The starting design was an 83-residue helical minibinder that lay with its first and third helices against a bacterial DUF5615 domain-containing protein. All structures and binding outcomes described here were inferred by computation, and none was observed experimentally.

Target sequence: MIILDENILEGQRLLLDASRLAPRQIGVDIGRKGLKDEEIIVLLRRQRDATFFTRDAGFYMPNLRHRSYCLVVLSVGQNEVATFIRRFLRHPDFDTQAKRMGRVVRISHAGLAVWRLRSQTEIRTVWSRLR

Starting binder sequence: QKEKKKKESKLKKELIDAFMEMYMEAYYELAERGGGPPEFDEEKAEKLRKKLEKMSMSEFMKYMKEYFEYVDKALKELAEKNQ

Co-folded model of the target and the binder:
Amino acid sequence: MIILDENILEGQRLLLDASRLAPRQIGVDIGRKGLKDEEIIVLLRRQRDATFFTRDAGFYMPNLRHRSYCLVVLSVGQNEVATFIRRFLRHPDFDTQAKRMGRVVRISHAGLAVWRLRSQTEIRTVWSRLR
Amino acid sequence: QKEKKKKESKLKKELIDAFMEMYMEAYYELAERGGGPPEFDEEKAEKLRKKLEKMSMSEFMKYMKEYFEYVDKALKELAEKNQ
Repeated sequence: MIILDENILEGQRLLLDASRLAPRQIGVDIGRKGLKDEEIIVLLRRQRDATFFTRDAGFYMPNLRHRSYCLVVLSVGQNEVATFIRRFLRHPDFDTQAKRMGRVVRISHAGLAVWRLRSQTEIRTVWSRLR
Repeated sequence: QKEKKKKESKLKKELIDAFMEMYMEAYYELAERGGGPPEFDEEKAEKLRKKLEKMSMSEFMKYMKEYFEYVDKALKELAEKNQ
């Protein structure tokens, strides 16, 4: 399941809807408006197999890793979120739901920074959506 | 009603800007795999932008959906052909 943070722009959500990704959004389709970070984590644990996209850098923390979800922090402009979400979901290391679980990821124009479940090191990878 | 129309017009303008960027990126993805024309046609892209600006929001949403379906299918076919 793809879940968007509440403050992801409506236009970006509409681009993802047009891309057949069928995202759910906090405060629109799932959960109440104004959920705090801790409440979002509780929601994600109950959903199972959720991939959560946010622009809030506070979610890029290795201690938030959990087998039931993936956290993806988008360190990109608010008007390019849909582009990077599509790119991430096509990346060979993350192109299935199972590959994403337990990961905490930060996305930028340079690539991805990743914390894997039970890892003590951050892993950096490049964009390789064409391979 | 006036505020609703103004909000929808602003949203559509932002969507067109984002879509045109994704349109260009899709061209380069296809071209890298040997699909489509050898160069990006900026005049064709500008004509498309003007066409989208004249569409209703509903027509534009349908256009985007059909375009992304086309791109996803084309990329899949190129990936299978290149294996």

The interface had a nonpolar side and a charged side. Binder residues Leu11, Leu15, Met22, Met61 and Phe68 covered a target helix running from Glu10 to Ser19, and binder Glu69 met target Arg20 just beyond it. On a second target helix, Arg86, Arg87 and Arg90 formed salt bridges with the binder's Asp72, Glu25 and Glu29, respectively. Binder Arg33 rested against Leu130 in a target loop and hydrogen-bonded to its backbone.

## Lys7Asp and Phe19Tyr

Swapping Lys7Asp and Phe19Tyr together in the binder's first helix gave a far poorer predicted binder than the starting design. Lys7 had made no lasting target contact, and Phe19 had only grazed target Leu15. The candidate could not be placed reliably on the target. Those sparse contacts did not explain so large an effect, which could have come from the charge reversal, the added hydroxyl or both.

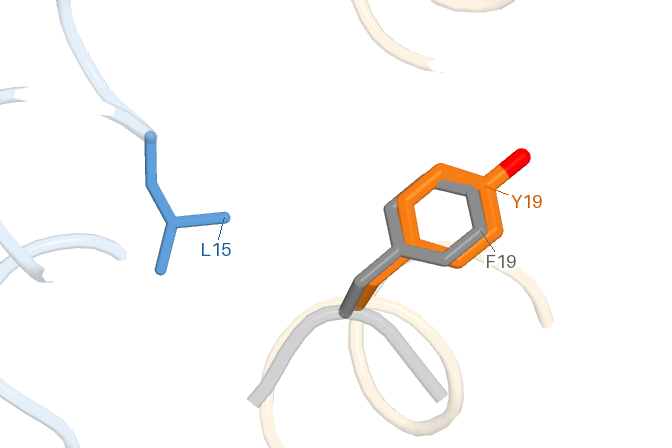
Phe19Tyr beside target Leu15, with the old side chain in gray, the new one in orange and target residues in blue. The close-ups each come from a single predicted structure, whose polar contacts are dashed; the text goes by what most predictions agree on, which may be fewer bonds.

## Arg33Val

Arg33Val, in the first helix, was predicted to impair binding. Arginine had packed against target Leu130 and hydrogen-bonded to its backbone, whereas valine left the binding position uncertain. A short side chain branched next to the backbone may have suited this helical site poorly.

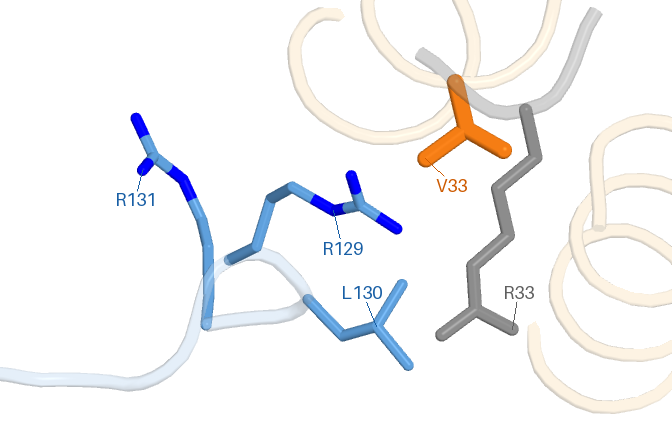
Arg33Val with target Arg129, Leu130 and Arg131.

## Ala18Asn and Glu29Gln

The candidate carrying Ala18Asn and Glu29Gln was a much poorer predicted binder. Binder Ala18 had lightly touched target Gln12, Leu15 and Asn79, while Glu29 had paired with target Arg90. No dependable binding arrangement emerged. Asparagine may have crowded the first site, and neutral glutamine could not keep the salt bridge, but the two effects were not separated.

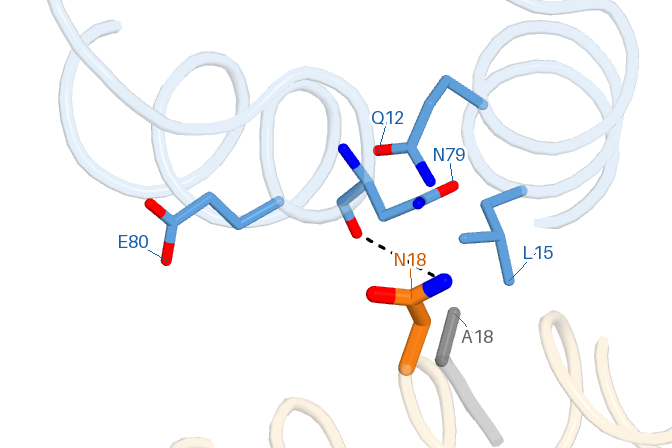
Ala18Asn among target Gln12, Leu15, Asn79 and Glu80.

## Glu21Phe

Predicted binding was essentially unchanged by Glu21Phe. The glutamate, in the first helix, had no persistent target partner. The new ring lay against target Thr83, while binder Arg33 stopped packing on target Leu130. Gain and loss may have cancelled, and the starting design remained the best design so far.

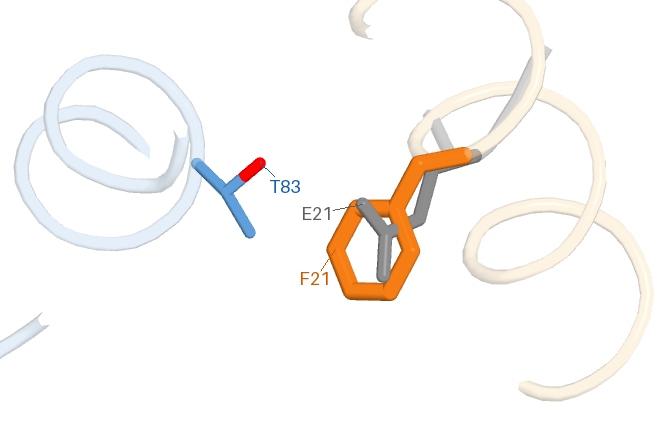
Glu21Phe next to target Thr83.

## Arg33Leu

Arg33Leu was predicted to improve binding, and this candidate became the best design so far. Leucine gave up the hydrogen bond to target Leu130 and only brushed that residue and Arg129, so the contacts alone did not explain the gain. Leucine may have helped by removing a positive charge beside an arginine-rich loop while favoring a helix more than valine does.

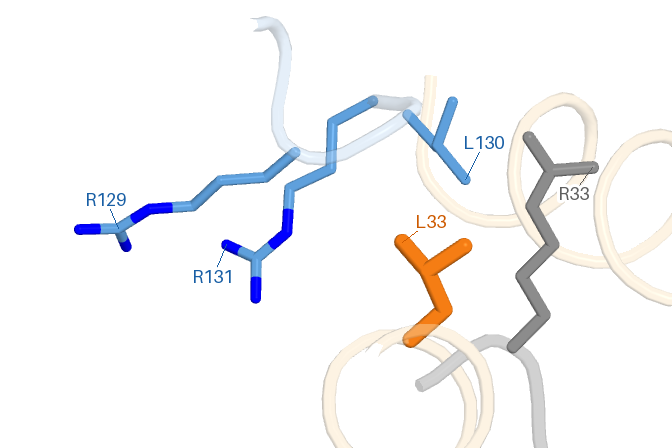
Arg33Leu facing target Arg129, Leu130 and Arg131.

## Phe68Met

On the Leu33 background, Phe68Met in the third helix produced a poorer predicted binder. The phenyl ring had packed against target Ala18, Ser19 and Arg86; methionine kept the last two and exchanged Ala18 for Leu15. Binder Lys65 also lost target Ala18, and binder Glu21 came close to the like-charged target Glu80. A flexible, unbranched chain may have covered this patch less effectively.

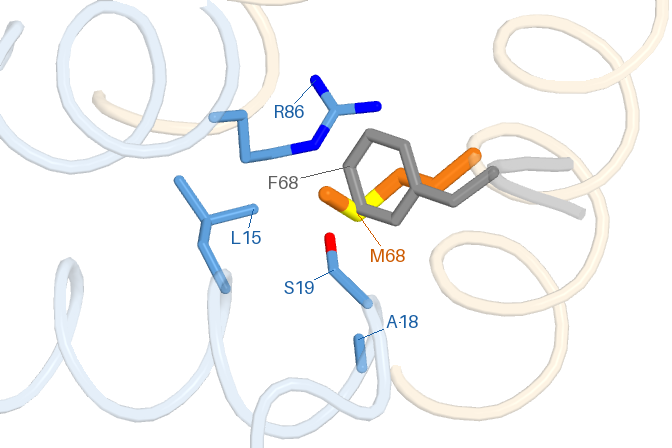
Phe68Met with target Leu15, Ala18, Ser19 and Arg86.

## Phe19His and Glu29Leu

Together, Phe19His and Glu29Leu were predicted to impair binding. Binder Phe19 had been in light contact with target Leu15, and Glu29 had bridged to target Arg90 and packed against Leu130. Neither replacement held a target contact, and binder Met64 came away from target Ala18. The missing salt bridge was a plausible cause, although the histidine could also have contributed.

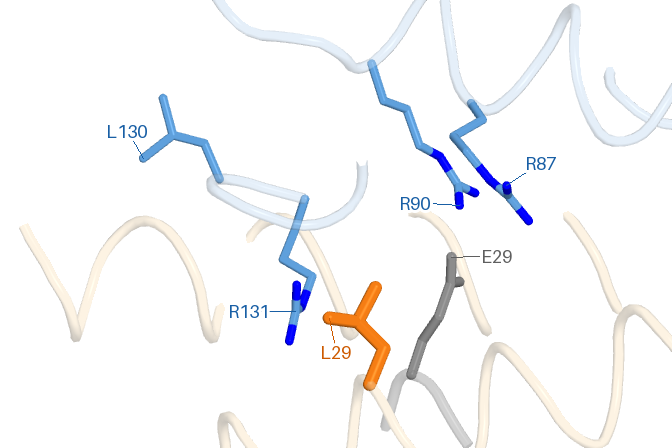
Glu29Leu near target Arg87, Arg90, Leu130 and Arg131.

## Phe68Tyr

With Phe68Tyr, the design was a poorer predicted binder. Phenylalanine had lain against target Ala18, Ser19 and Arg86. Tyrosine packed against Ala18 and Arg20 and hydrogen-bonded to the Ala18 backbone, with the binder sitting differently on the target. Accommodating the hydroxyl may have required a less favorable arrangement, which the new hydrogen bond did not repay.

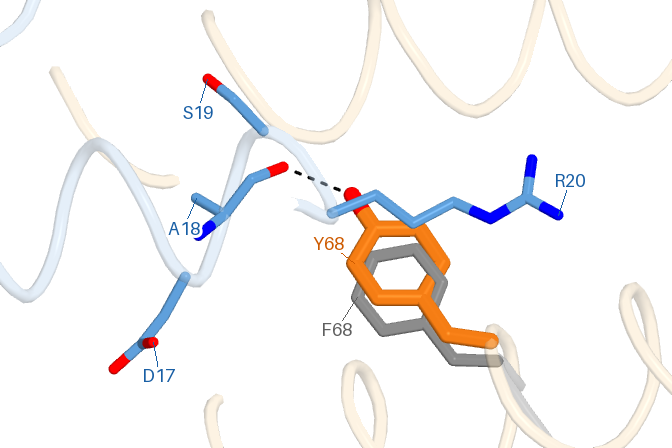
Phe68Tyr with target Asp17, Ala18, Ser19 and Arg20, the old binder superimposed on the new pose.

## Leu15Trp

Leu15Trp was predicted to impair binding severely. The binder's Leu15, in the first helix, had fitted against target Gly11, Leu14 and Leu15, and with tryptophan no reliable complex was obtained. Glycine lets a neighboring helix approach closely, and the large indole probably could not fit the space between the two.

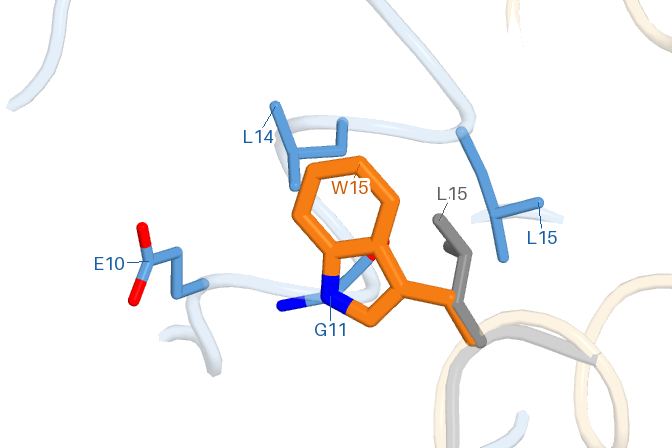
Leu15Trp with target Glu10, Gly11, Leu14 and Leu15, the variant superimposed on the earlier design's pose.

## Met22Ser and Glu25Tyr

The first-helix pair Met22Ser and Glu25Tyr left predicted binding about where it had been and was not kept. Methionine had packed against target Leu15 and Arg86, whereas serine only skimmed these and Thr83. Glu25 had made just a glancing contact with target Arg87 in this background; tyrosine packed against Thr83 and Phe84 and hydrogen-bonded to His109. Binder Leu75 gained target Arg90, but binder Glu21 approached target Glu80. The tyrosine's contacts may have offset the lost methionine packing.

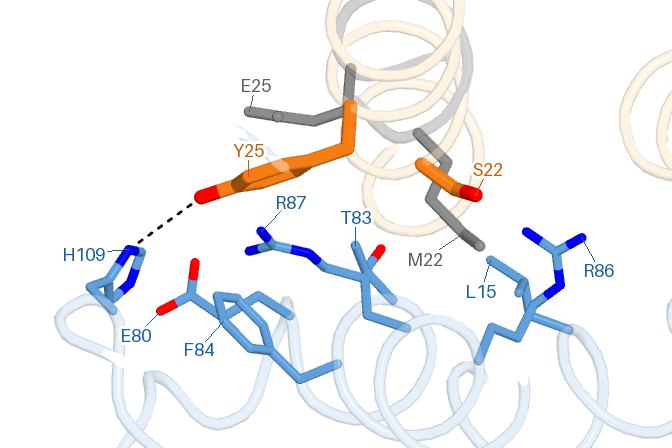
Glu25Tyr and Met22Ser with target Leu15, Thr83, Phe84, Arg86, Arg87 and His109.

## Phe19Trp and Phe68Tyr

Combining Phe19Trp with Phe68Tyr yielded a far poorer predicted binder. The binder's Phe19 had grazed target Leu15, and its Phe68 had covered target Ala18, Ser19 and Arg86. After the swaps, the binder had no well-defined position. Since Tyr68 alone had been less damaging, the bulkier Trp19 probably added to the penalty.

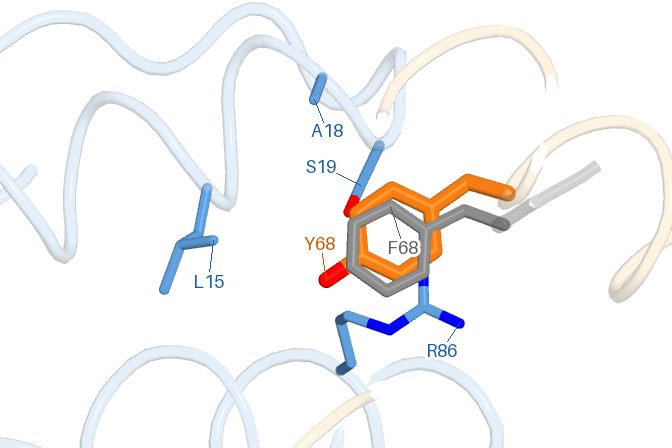
Phe68Tyr beside target Leu15, Ala18, Ser19 and Arg86.

## Leu33Lys and Phe68Met

Leu33Lys with Phe68Met was predicted to impair binding greatly. Binder Leu33 had brushed target Arg129 and Leu130, and Phe68 had sat on target Ala18, Ser19 and Arg86; the candidate's placement was too uncertain to assign new contacts. Met68 alone had cost less, suggesting that a positive charge returned to the arginine-rich loop was a further burden.

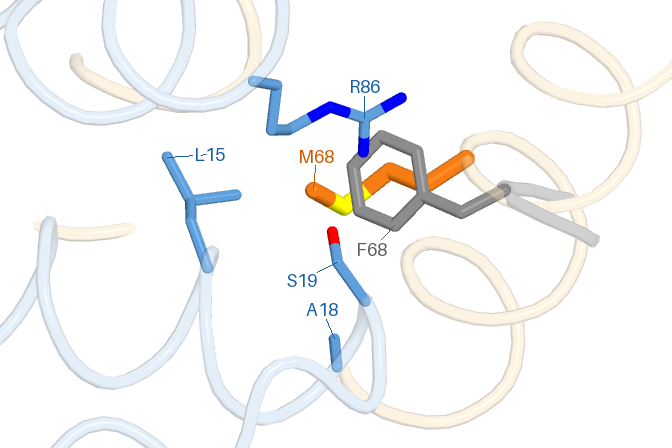
Phe68Met near target Leu15, Ala18, Ser19 and Arg86.

## Ala18Gly and Ala79Tyr

Ala18Gly in the first helix and Ala79Tyr in the third together made a better predicted binder, and both were carried forward. Glycine kept alanine's light contacts with target Gln12, Leu15 and Asn79 and added Thr83. Binder Ala79 had packed against target Leu130, whereas tyrosine just reached Arg90. The binder shifted: its Glu25 now packed on target Thr83, its Phe68 left Arg86, and its Glu21 neared Glu80. Removing a methyl group may have allowed a better seating, but neither swap could be credited alone.

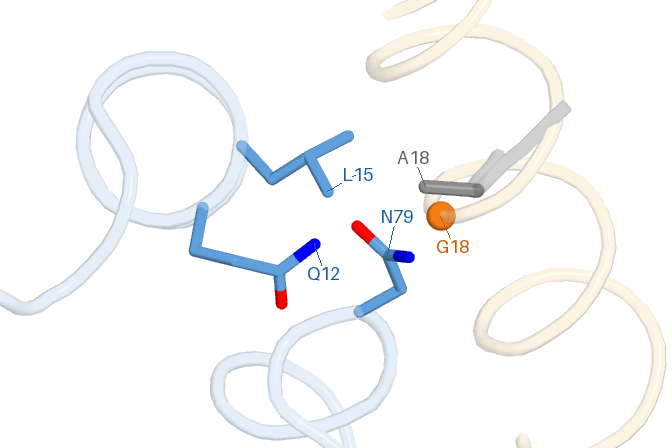
Ala18Gly with target Gln12, Leu15 and Asn79.

## Val71Tyr

Added to the design carrying Gly18, Leu33 and Tyr79, Val71Tyr was predicted to impair binding. This third-helix valine had only skimmed target Arg86. Tyrosine packed against Arg90, and binder Phe68 regained Arg86. The extra contacts did not account for the outcome, though the ring may have crowded the arginines that served the binder's salt bridges.

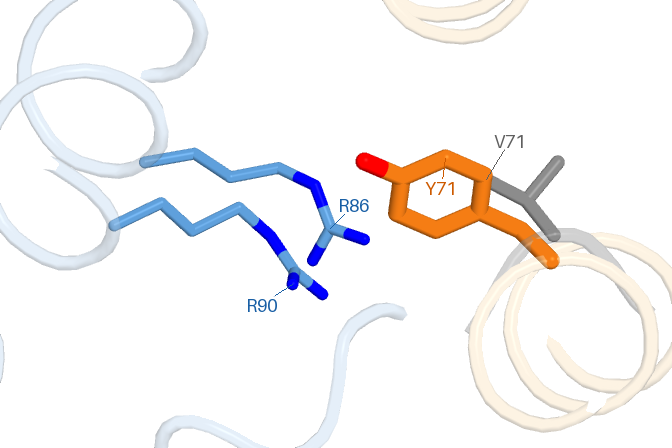
Val71Tyr between target Arg86 and Arg90.

## Phe68Leu

Phe68Leu made no appreciable difference to predicted binding, and phenylalanine was retained. The ring had packed against target Ala18 and Ser19, while leucine reached only Ala18. Elsewhere, binder Glu32, Met64 and Leu75 gained contacts with target Ser128, Leu15 and Arg90, respectively. Aromaticity therefore seemed dispensable, with a branched hydrocarbon serving where flexible methionine and hydroxyl-bearing tyrosine had fared less well.

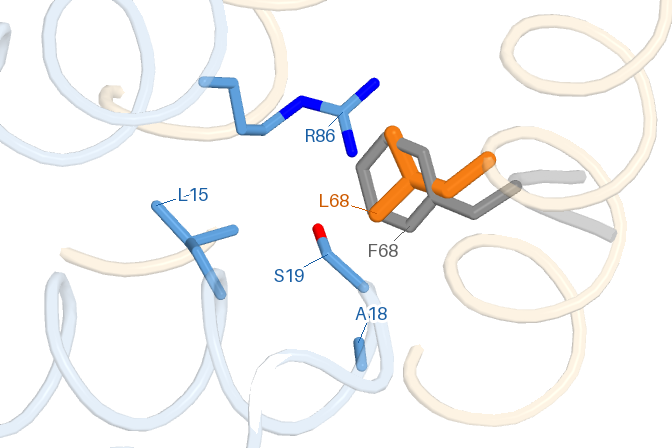
Phe68Leu with target Leu15, Ala18, Ser19 and Arg86.

## Leu15Val

A better predicted binder resulted from Leu15Val, which joined the best design so far. Valine packed against the same target residues as leucine: Gly11, Leu14 and Leu15. Binder Met61 gained contact with target Leu14, while binder Glu25 lost Thr83. Considered alongside the tryptophan result, this suggested a tight site where a smaller nonpolar side chain let the helices settle together.

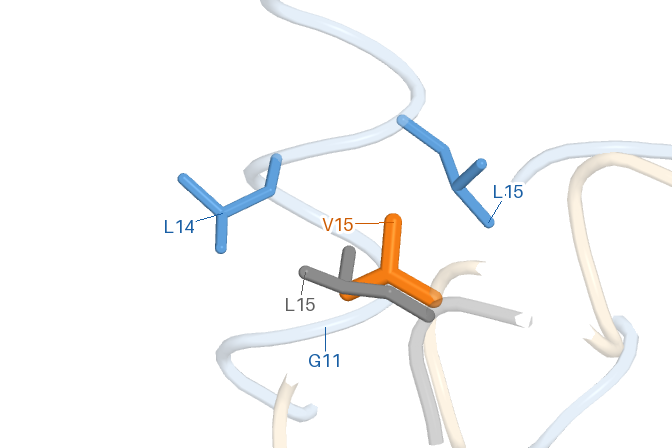
Leu15Val against target Gly11, Leu14 and Leu15.

## Met22Phe and Glu32Asp

On the Val15 background, the first-helix swaps Met22Phe and Glu32Asp were predicted to impair binding sharply. Methionine had spanned target Leu15, Thr83 and Arg86, but phenylalanine kept only Arg86. Glu32 had packed against target Arg129, whereas the shorter aspartate merely grazed Arg131. Binder Met61 lost target Leu14, and binder Asp72 lost its salt bridge to Arg90. Binder Glu14 gained packing and a backbone hydrogen bond at target Gly11, and Phe19 packed on target Leu15, evidently without compensating. The rigid ring may have fitted poorly between the target helices, though it was not tested alone.

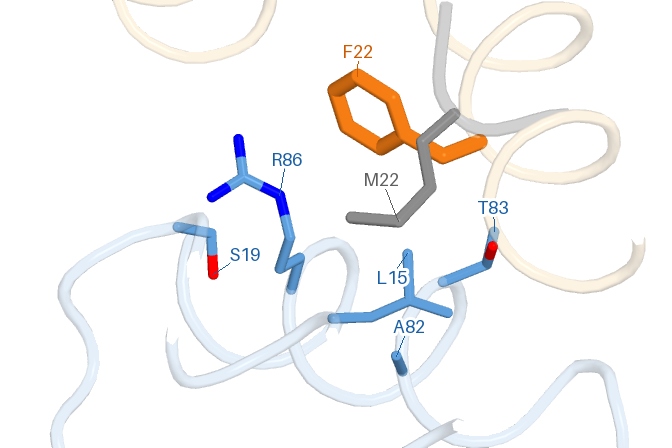
Met22Phe among target Leu15, Ser19, Ala82, Thr83 and Arg86.

## Glu69Gln

The Glu69Gln candidate was neither a better nor a poorer predicted binder and was set aside. Both side chains at this third-helix position only brushed target Arg20, although binder Met22 lost its packing on target Arg86 after the swap. The negative charge at this edge of the interface appeared to contribute little.

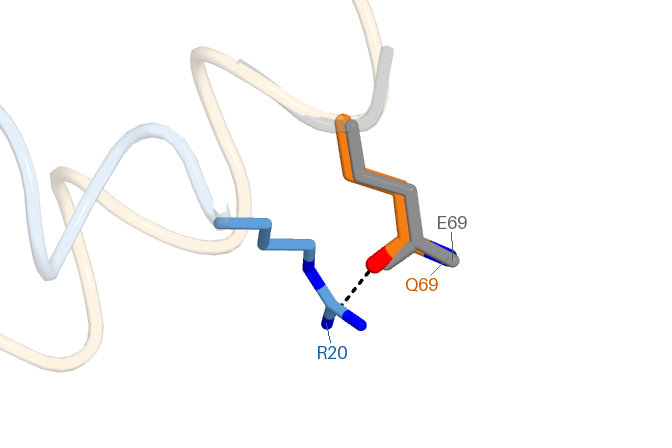
Glu69Gln beside target Arg20.

## Glu21Phe with Val15, Gly18, Leu33 and Tyr79

Introduced into the best design so far, Glu21Phe again left predicted binding much the same and was not adopted. Glutamate had lightly touched target Thr83, and phenylalanine packed more fully against it. In both backgrounds, covering this threonine seemed to bring little net benefit.

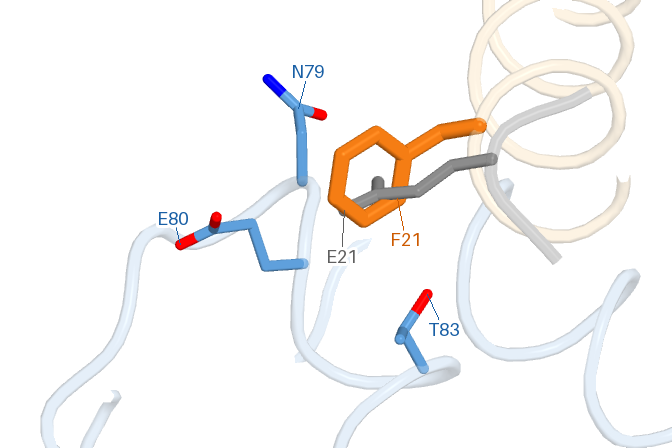
Glu21Phe with target Asn79, Glu80 and Thr83.

## What the target favored

The best design overall carried Leu15Val, Ala18Gly, Arg33Leu and Ala79Tyr. It was a far better predicted binder than the starting design, and its interface was modelled with confidence.

Final binder sequence: QKEKKKKESKLKKEVIDGFMEMYMEAYYELAELGGGPPEFDEEKAEKLRKKLEKMSMSEFMKYMKEYFEYVDKALKELYEKNQ

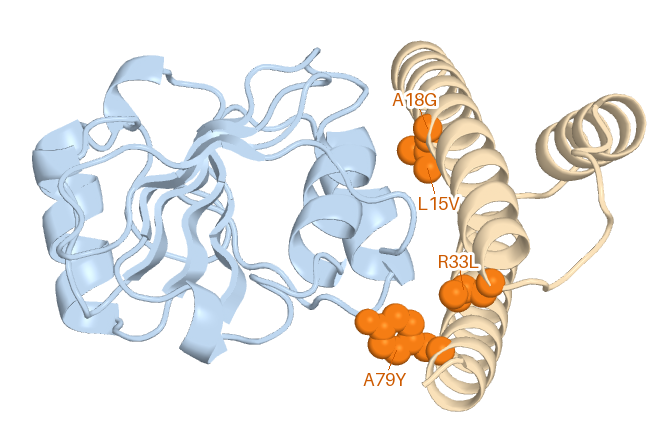
The whole final complex, with the target in pale blue, the binder in pale orange and side chains differing from the start as orange spheres.

The predictions favored closely fitting nonpolar side chains along the target helix from Glu10 to Ser19. Binder Leu11, Val15 and Met61 surrounded target Leu14, with position 15 best served by a small side chain opposite Gly11. Met22 linked target Leu15 to Thr83 and Arg86. Met64, Lys65 and Phe68 covered target Ala18, and position 68 suited phenylalanine or leucine. Gly18 and Tyr79 were favored as a pair.

The target's arginines were matched by acidic binder residues: Glu25 with Arg87, Glu29 with Arg90, and Asp72 with Arg86 and Arg90. Binder Leu75 also packed against Arg90, and Glu32 against Arg129. Both candidates lacking Glu29 were poorer predicted binders, though each carried a second swap, while Glu25 could be replaced by tyrosine alongside Ser22. Near the Arg129 loop, binder position 33 did best with an uncharged, helix-friendly leucine.

The predictions argued against tryptophan at binder position 15, valine or a positive charge at 33, methionine or tyrosine at 68, and tyrosine at 71. They also counselled caution with Phe19 and with a ring at 22, both tested only in combination. Overall, they favored a snug fit and complementary charge over larger side chains that merely added contacts.